Student: A glutamate that offers the binder both its backbone and its side chain sits at the heart of this site, on a bacterial PEBP family protein.

The target sequence is: MRLMTTALALILVPNGILLAETYDVDVWADNWFEMRVNGKQVAEDSVPITMERSFNAESFSFEAEKPFIIGVVAKDFKENDTGLEYIGTRRQQMGDGGVILQIRNASGKTVVVSNDLWQCQVIHTGPLDKSCENESNPVAGEVPCGFEASDEPDGWDMSGFDASDWAQASVYTAAEVDPKFGYDEIEWDVDAQLIWGPDLEQSNTVLCRLSVE

The starting nanobody is: QVQLVESVGGLVQPGDSLRLSCAASGPNVNTYNIAWFRQVPGKEREFVSHILSFGGTDYADSVEGRFTISRDSAKRTVYLQMNTLAPEDTAAYYCAATKIVPINDYPEKYFDSWGQGTLVTVSS

Predicted structure:
């Protein structure tokens, strides 16, 4: 008799529908991002990664059943594999990165923020020597303008990926990132933090993942 | 605020092709995800295909490989190319708009705006 009451409660729950929820996302990135949920793209920056002056924020929504994996691809603008911008001009420099995000559930409660709980992997680092930005004719791969690049690991944005060797996201202050324009249009949750790879200037493409349980 | 108008459907033979269009008007229409649903009388609307504002597409298993969705942002129009039509494709076809990206399922309640529907009949 006592077991029948417990079994009845479990039978009445439809798979999927009771766990599905709409999430509202705000993202700001210097310069570009793409977000995926369980490997499916849910957004990308509306300004292409072709110019260094992309400082817009994006707001969008997705629907998912917990648990799910969020994957963020974040890119700093670079003209080539040196990692530099404005090459050959007096403005030649390494660019800065930075990304911040927050996610609210259907009730408007913030349930995810960017912080050091995210696991990140840098897949483009350059220049390996910061003096590269002072080269009159920088050549990618030649001292001091070396770089390291790799492909996205298969399945990094899905459940079952072994991220145990990925680092925690590095956290930065607003003073360090100097976020602009679209950043000021969003009311950021107090716990949302600017994140990137281990160096704002040298880490050019960063993959960050979080499991939402 | 977004308004959607489907093209006129039609009566076709099995194996024929037909292209539907969904013209969108209103503010920021190109930022919306557009989906096609279809409904046989007495049944629930079922998902057919979608195209996301940034270009991603998906298809119901029953139409994958036969139907193709596309978007012309300059004309603010989404197209559904329906090839190799069969009698089971007979339905009222609706386009719908949302800002929500569905990951697991395509429930009607996530779509804010709907067209009036257009009938496609494939003779048996």
């Amino acid at each position: 008799m006592r077991l029948m009451t417990t079994a009845l409660a479990l039978i009445l729950v439809p798979n999927g529908i009771l766990l599905a929820e709409t999430y509202d996302v705000d993202v700001w990135a210097d310069n570009w991002f793409e977000m995926r949920v369980n490997g499916k793209q849910v957004a990308e920056d509306s300004v292409p990664i072709t110019m260094e002056r992309s400082f817009n924020a994006e707001s969008f929504s997705f629907e998912a059943e917990k648990p799910f994996i969020i994957g963020v691809v974040a890119k700093d603008f670079k003209e080539n594999d040196t990692g530099l911008e404005y090459i050959g001009t007096r403005r030649q420099q390494m660019g800065d990165g930075g990304v911040i995000l927050q996610i609210r559930n259907a009730s408007g409660k913030t349930v995810v923020v960017s912080n050091d709980l995210w696991q990140c992997q840098v897949i483009h680092t350059g220049p390996l020597d910061k003096s590269c930005e002072n080269e009159s004719n920088p050549v990618a791969g030649e001292v001091p303008c070396g770089f390291e690049a790799s492909d996205e690991p298969d399945g990094w944005d899905m459940s079952g990926f072994d991220a145990s060797d990925w680092a925690q996201a590095s956290v930065y202050t607003a003073a360090e990132v100097d976020p602009k324009f679209g950043y000021d249009e969003i009311e950021w949750d107090v716990d949302a933090q600017l994140i990137w790879g281990p160096d704002l200037e040298q880490s050019n493409t960063v993959l960050c993942r979080l499991s939402v349980e | 605020q977004v308004q959607l108008v489907e093209s006129v459907g039609g009566l076709v033979q099995p194996g024929d092709s037909l292209r539907l269009s969904c013209a969108a008007s209103g503010p920021n229409v190109n930022t919306y995800n557009i989906a096609w649903f279809r409904q046989v009388p007495g049944k629930e609307r079922e998902f057919v295909s979608h195209i996301l504002s940034f270009g991603g597409t998906d298809y119901a298993d029953s139409v994958e490989g036969r139907f193709t969705i596309s978007r012309d942002s300059a004309k603010r129009t989404v197209y559904l190319q329906m090839n190799t039509l069969a009698p089971e494709d007979t339905a009222a076809y609706y386009c719908a708009a949302t800002k929500i990206v569905p990951i697991n399922d395509y429930p009607e309640k996530y779509f804010d705006s709907w067209g009036q529907g257009t009938l496609v009949t494939v003779s048996s």

How do they meet?

Tutor: Every structure and outcome here is computed, not measured. Numbering runs sequentially along each chain, not by an antibody scheme. That glutamate is target E63. In the binder's CDR3, V101 forms backbone hydrogen bonds with target S61 and E63, and I103 with E63, much as neighbouring strands pair. In CDR2, F54 lies across target Q41 through E44.

Student: Would the binder bind better or worse after the swaps L52T, V101A and N104R?

Tutor: Far worse, by prediction. Binder L52 grazed target Q41, V101 covered target V42 and F62, and N104 hydrogen-bonded to the backbone of target E65. The candidate has no reliable placement, and no single swap can be blamed.

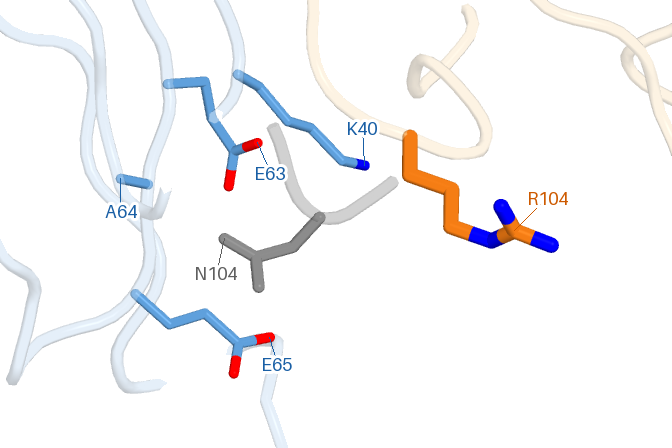
N104R laid onto the earlier pose, with the old side chain gray, the new one orange, and target K40, E63, A64 and E65 blue. In every panel, a dashed line is a polar contact in that particular model; the discussion ignores those that don't recur across predictions.

Student: Predict the consequence of F54N, K99G and I100L for target engagement.

Tutor: Much weaker engagement is expected. Binder F54 loses its ring, K99 its brush with target S61, and I100 changes shape where it met target T22 and F62. Any of these could explain the uncertain pose.

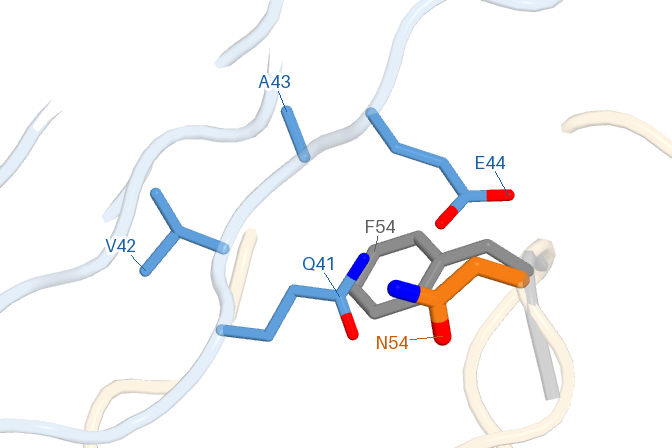
F54N laid onto the earlier pose, beside target Q41, V42, A43 and E44.

Student: Rate N104K: helps, hurts, or neutral?

Tutor: It hurts predicted binding badly. Lysine might seem suited to target E65, but asparagine bonded to that residue's backbone, and no dependable pose remains. A short polar group probably matters more than opposite charge.

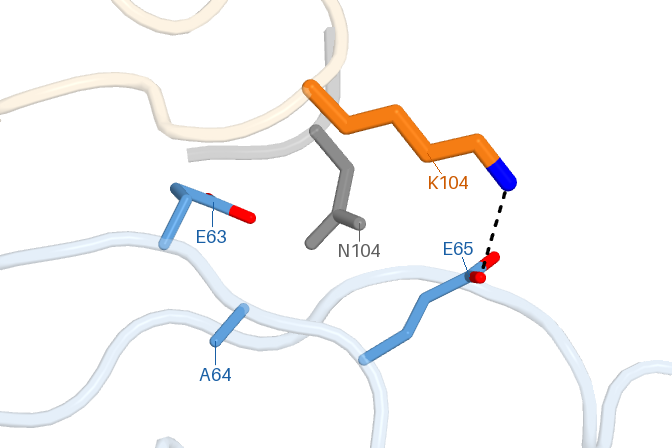
N104K beside target E63, A64 and E65.

Student: What's the likely effect of F54V?

Tutor: A loss in predicted binding, with the placement now uncertain. Valine is still hydrophobic, but probably too small to span target Q41 through E44 as the ring did.

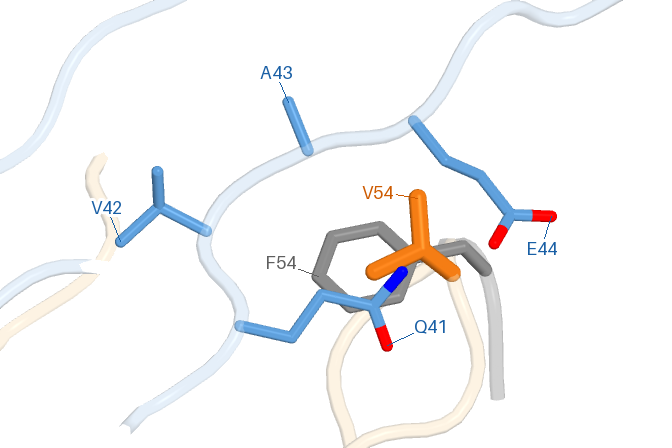
F54V beside target Q41, V42, A43 and E44.

Student: Assume I103K is introduced. Is binding predicted to drop?

Tutor: Yes, steeply. The isoleucine nestled among target V37, K40, V42, E63 and A64. Lysine would bring charge into a largely nonpolar patch beside another lysine, which may be why no clear pose emerges.

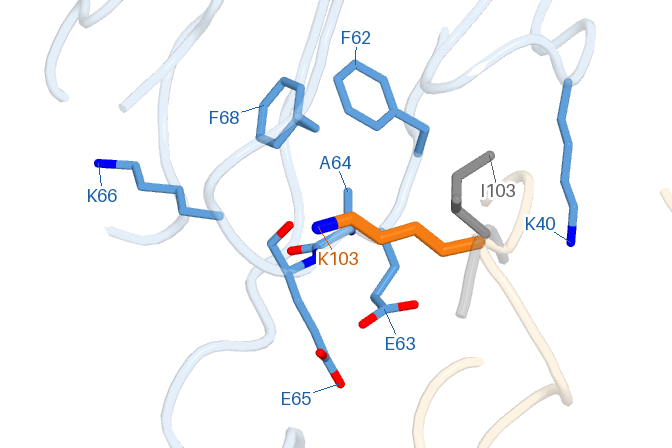
I103K laid onto the earlier pose, near target K40, F62, E63 and A64.

Student: Better or worse after V101F?

Tutor: Far worse, as modelled, and without a trustworthy pose. Valine fitted against target V42 and F62 while its backbone paired with the strand. In this version of the loop, a ring may be hard to accommodate.

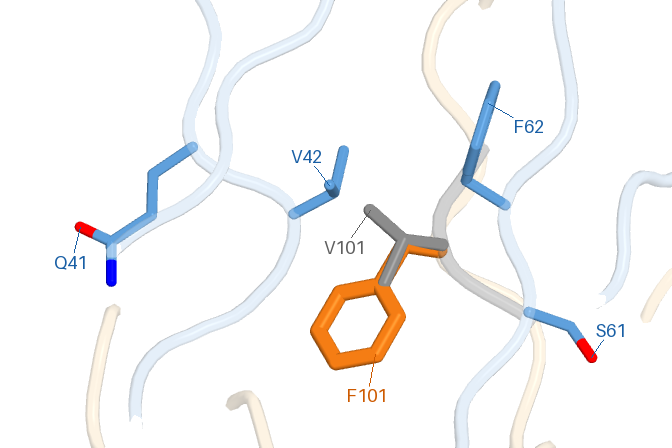
V101F beside target Q41, V42, S61 and F62.

Student: What does K99A do to engagement?

Tutor: It is predicted to weaken greatly, leaving the placement unresolved. This CDR3 lysine only skimmed target S61, so the contacts don't explain the loss.

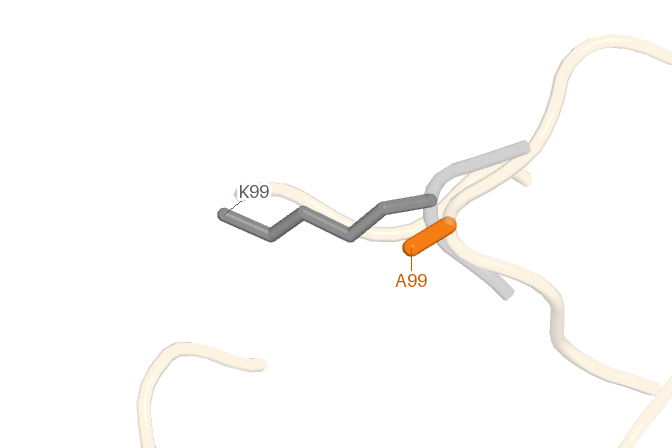
K99A, with no target residue close enough to draw.

Student: Does I103P help, hurt, or neither?

Tutor: It hurts severely in the prediction, and no firm pose survives. The backbone of binder I103 hydrogen-bonded to target K40 and E63. Proline lacks an amide hydrogen and constrains the chain, so it plausibly disrupts strand pairing.

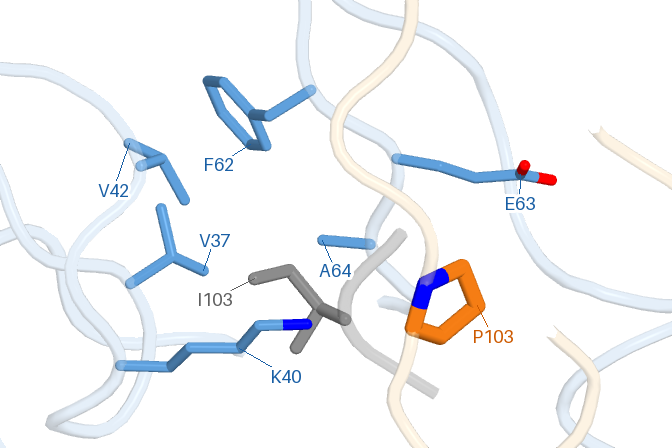
I103P among target V37, K40, V42, E63 and A64.

Student: What's the likely effect of P102L?

Tutor: A predicted gain, making this the best design so far. Proline hardly reached target E63, whereas leucine rests against it. The added packing, or a freer backbone, may outweigh a cost next door: binder I103 loses its backbone bond with target E63 and its packing on E63 and A64.

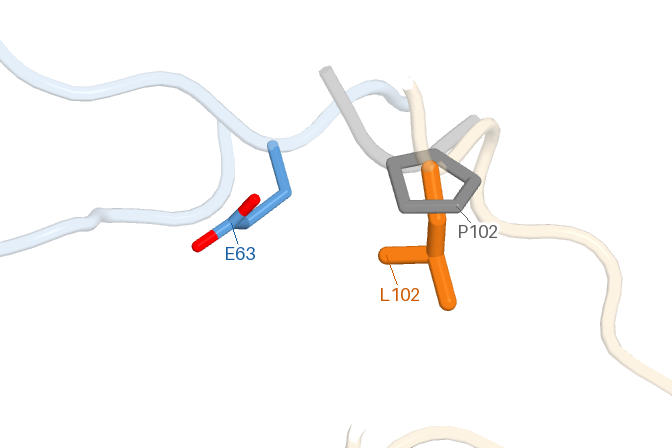
P102L beside target E63.

Student: With P102L kept, assume F54W, V101H and I103R are introduced. Is binding predicted to drop?

Tutor: Yes, sharply, with no convincing pose. Polar side chains replace binder V101, which met target V42 and F62, and I103, which met target V37 and K40. That probably suits the patch poorly, though the larger ring at 54 could contribute.

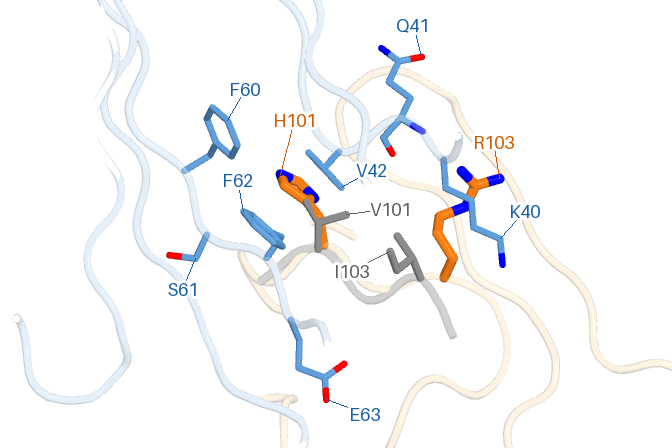
V101H and I103R laid onto the earlier pose, near target K40, V42, F62 and E63.

Student: Would binding be better or worse after L52I, V101A and Y110H?

Tutor: Far worse, the prediction says. Alanine offers target V42 and F62 less surface, and histidine replaces a CDR3 tyrosine that leaned on target E63. The pose is doubtful and the effects are inseparable.

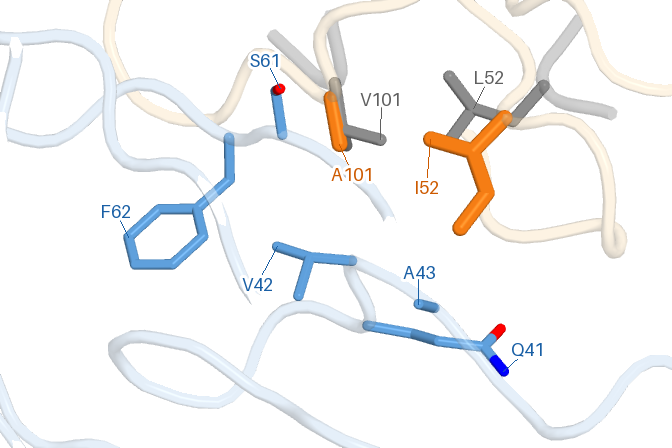
V101A and L52I near target Q41, V42, S61 and F62.

Student: Predict the consequence of K99R, I103T and Y110I.

Tutor: Engagement is expected to be much weaker, with no settled placement. Threonine adds polarity near target V37, and the ring against target E63 disappears. Either might matter, as might the change at binder 99.

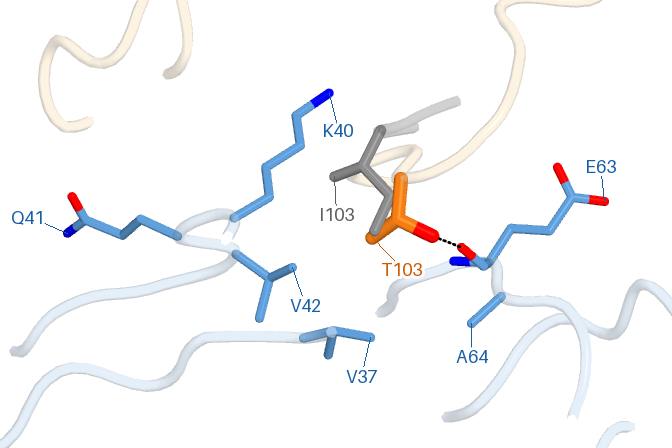
I103T among target V37, K40, V42, E63 and A64.

Student: How do you rate V101F, I103V and Y110V?

Tutor: They hurt predicted binding, though a pose holds. Binder F101 keeps valine's contacts, so a ring can fit in this setting. V103 trades target K40 for E63 and A64, while V110 scarcely reaches E63. Binder N104 regains target E65, but D105 approaches that same acid. Lost packing or repulsion may tip the balance.

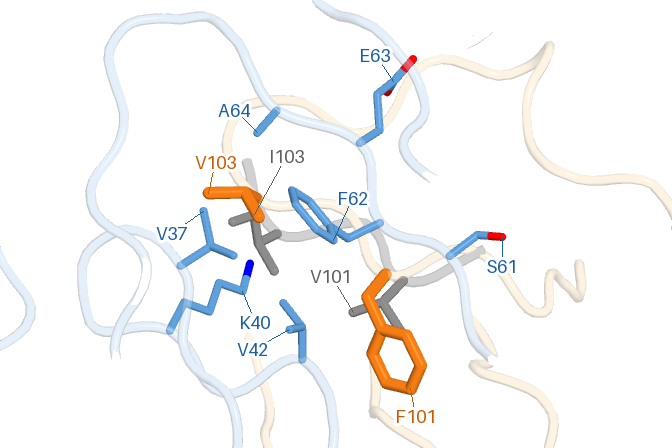
I103V and V101F among target V37, K40, V42, F62 and E63.

Student: What's the likely effect of I100V?

Tutor: A large predicted loss, and an unreliable pose. The isoleucine lay against target F62, and valine is one carbon smaller, suggesting that this reach matters.

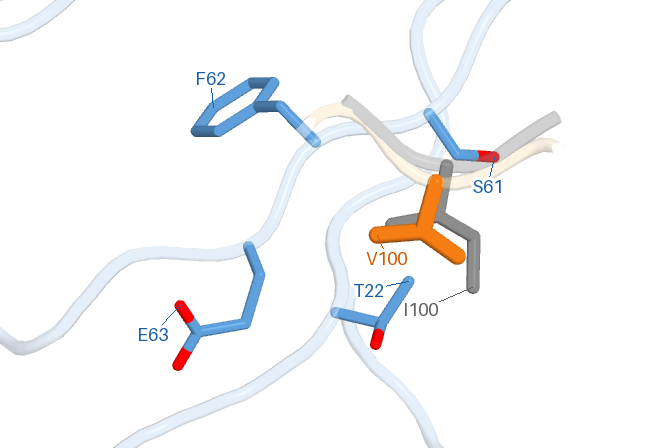
I100V beside target T22, S61, F62 and E63.

Student: Suppose L52G is introduced. Is binding predicted to drop?

Tutor: No, it's predicted to rise, and L52G joins P102L in the best design so far. Leucine only grazed target Q41, and glycine makes no lasting contact, but CDR3 rearranges. Binder L102 takes over from I103 the backbone bond to target K40, I103 regains its pairing and packing with target E63, and V101 leaves target F62. Removing bulk from CDR2 may give CDR3 room to settle.

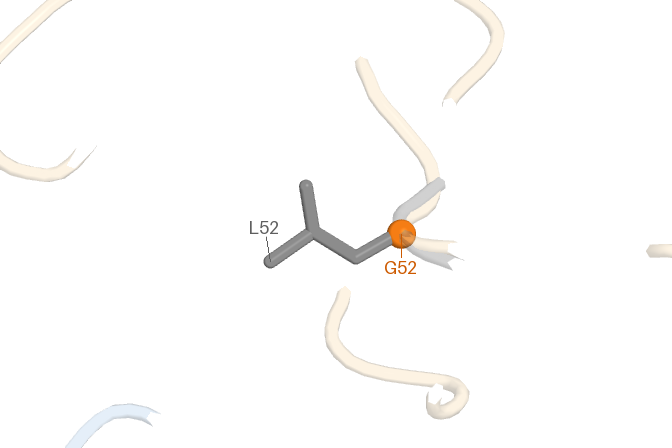
L52G, with the old binder laid onto the new pose and no target residue close enough to draw.

Student: From there, better or worse after G56S, N104D and P107N?

Tutor: Better, as computed, and all three are carried forward. Binder S56 touches target K40, where glycine had no steady contact. D104 keeps the bond to target E65's backbone, and adds packing on target A64 and a backbone bond to E63, despite their like charges. Position 107 stays without a regular partner. Elsewhere, binder I100 and V101 recover target T22 and F62 respectively, and D105 no longer crowds target E65. The credit belongs to the group.

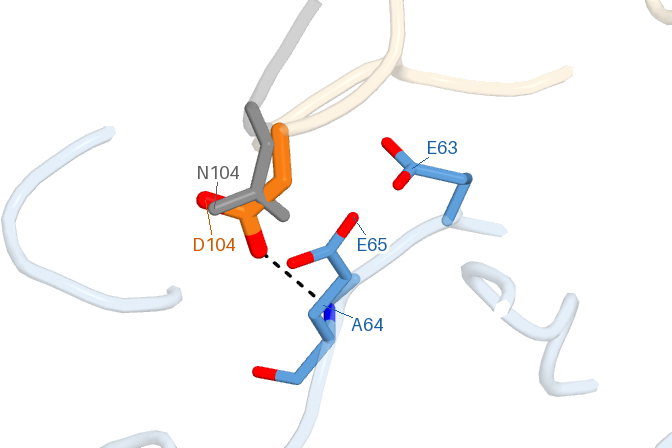
N104D beside target E63, A64 and E65.

Student: Predict the consequence of D104E for engagement.

Tutor: Much weaker predicted engagement. The hydrogen bonds and packing at 104 vanish, leaving a negative charge near target E65, and binder D105 lifts off target A20 and E63. The charge is unchanged, so the extra length is the likely cause.

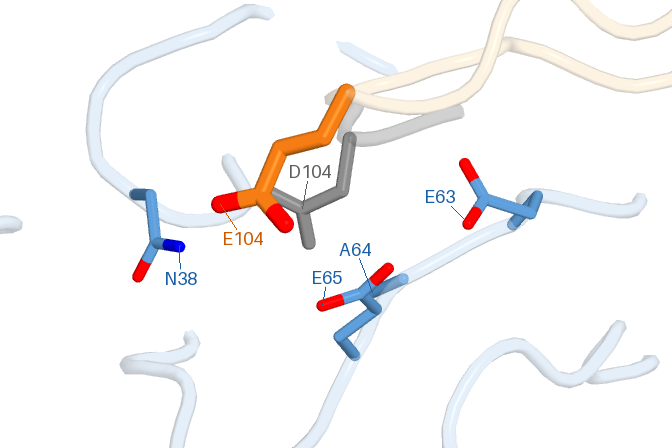
D104E beside target N38, E63, A64 and E65.

Student: Which design is best overall?

Tutor: The one with L52G, G56S, P102L, N104D and P107N. It is predicted to bind far better than the start, with a confidently modelled interface.

Its sequence is: QVQLVESVGGLVQPGDSLRLSCAASGPNVNTYNIAWFRQVPGKEREFVSHIGSFGSTDYADSVEGRFTISRDSAKRTVYLQMNTLAPEDTAAYYCAATKIVLIDDYNEKYFDSWGQGTLVTVSS

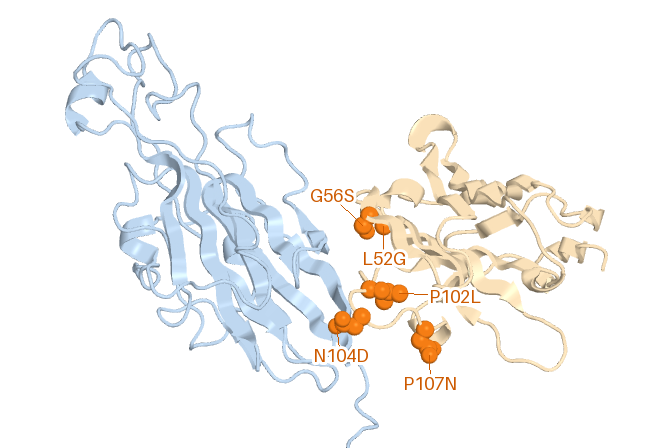
The final complex, with the target pale blue, the binder pale orange, and side chains that differ from the start as orange spheres.

Student: So what does this target want from a binder?

Tutor: The predictions favor a CDR3 that pairs its backbone with target S61 and E63 and presents aliphatic side chains: I100 against target T22 and F62, V101 against V42 and F62, L102 against E63, and I103 against V37 and A64. Binder 104 suits a short hydrogen-bonding residue, aspartate or asparagine. In CDR2, they favor phenylalanine at 54 and glycine at 52. Binder S56, D58 and Y106 meet target K40 through packing, a salt bridge and a hydrogen bond respectively, while Y110 covers target T22 and E63, though none of those four is tested alone.

They argue against lysine or proline at 103, long charged side chains of either sign at 104, extra bulk at 101, and trimming F54, I100 or even K99, which hardly meets the target.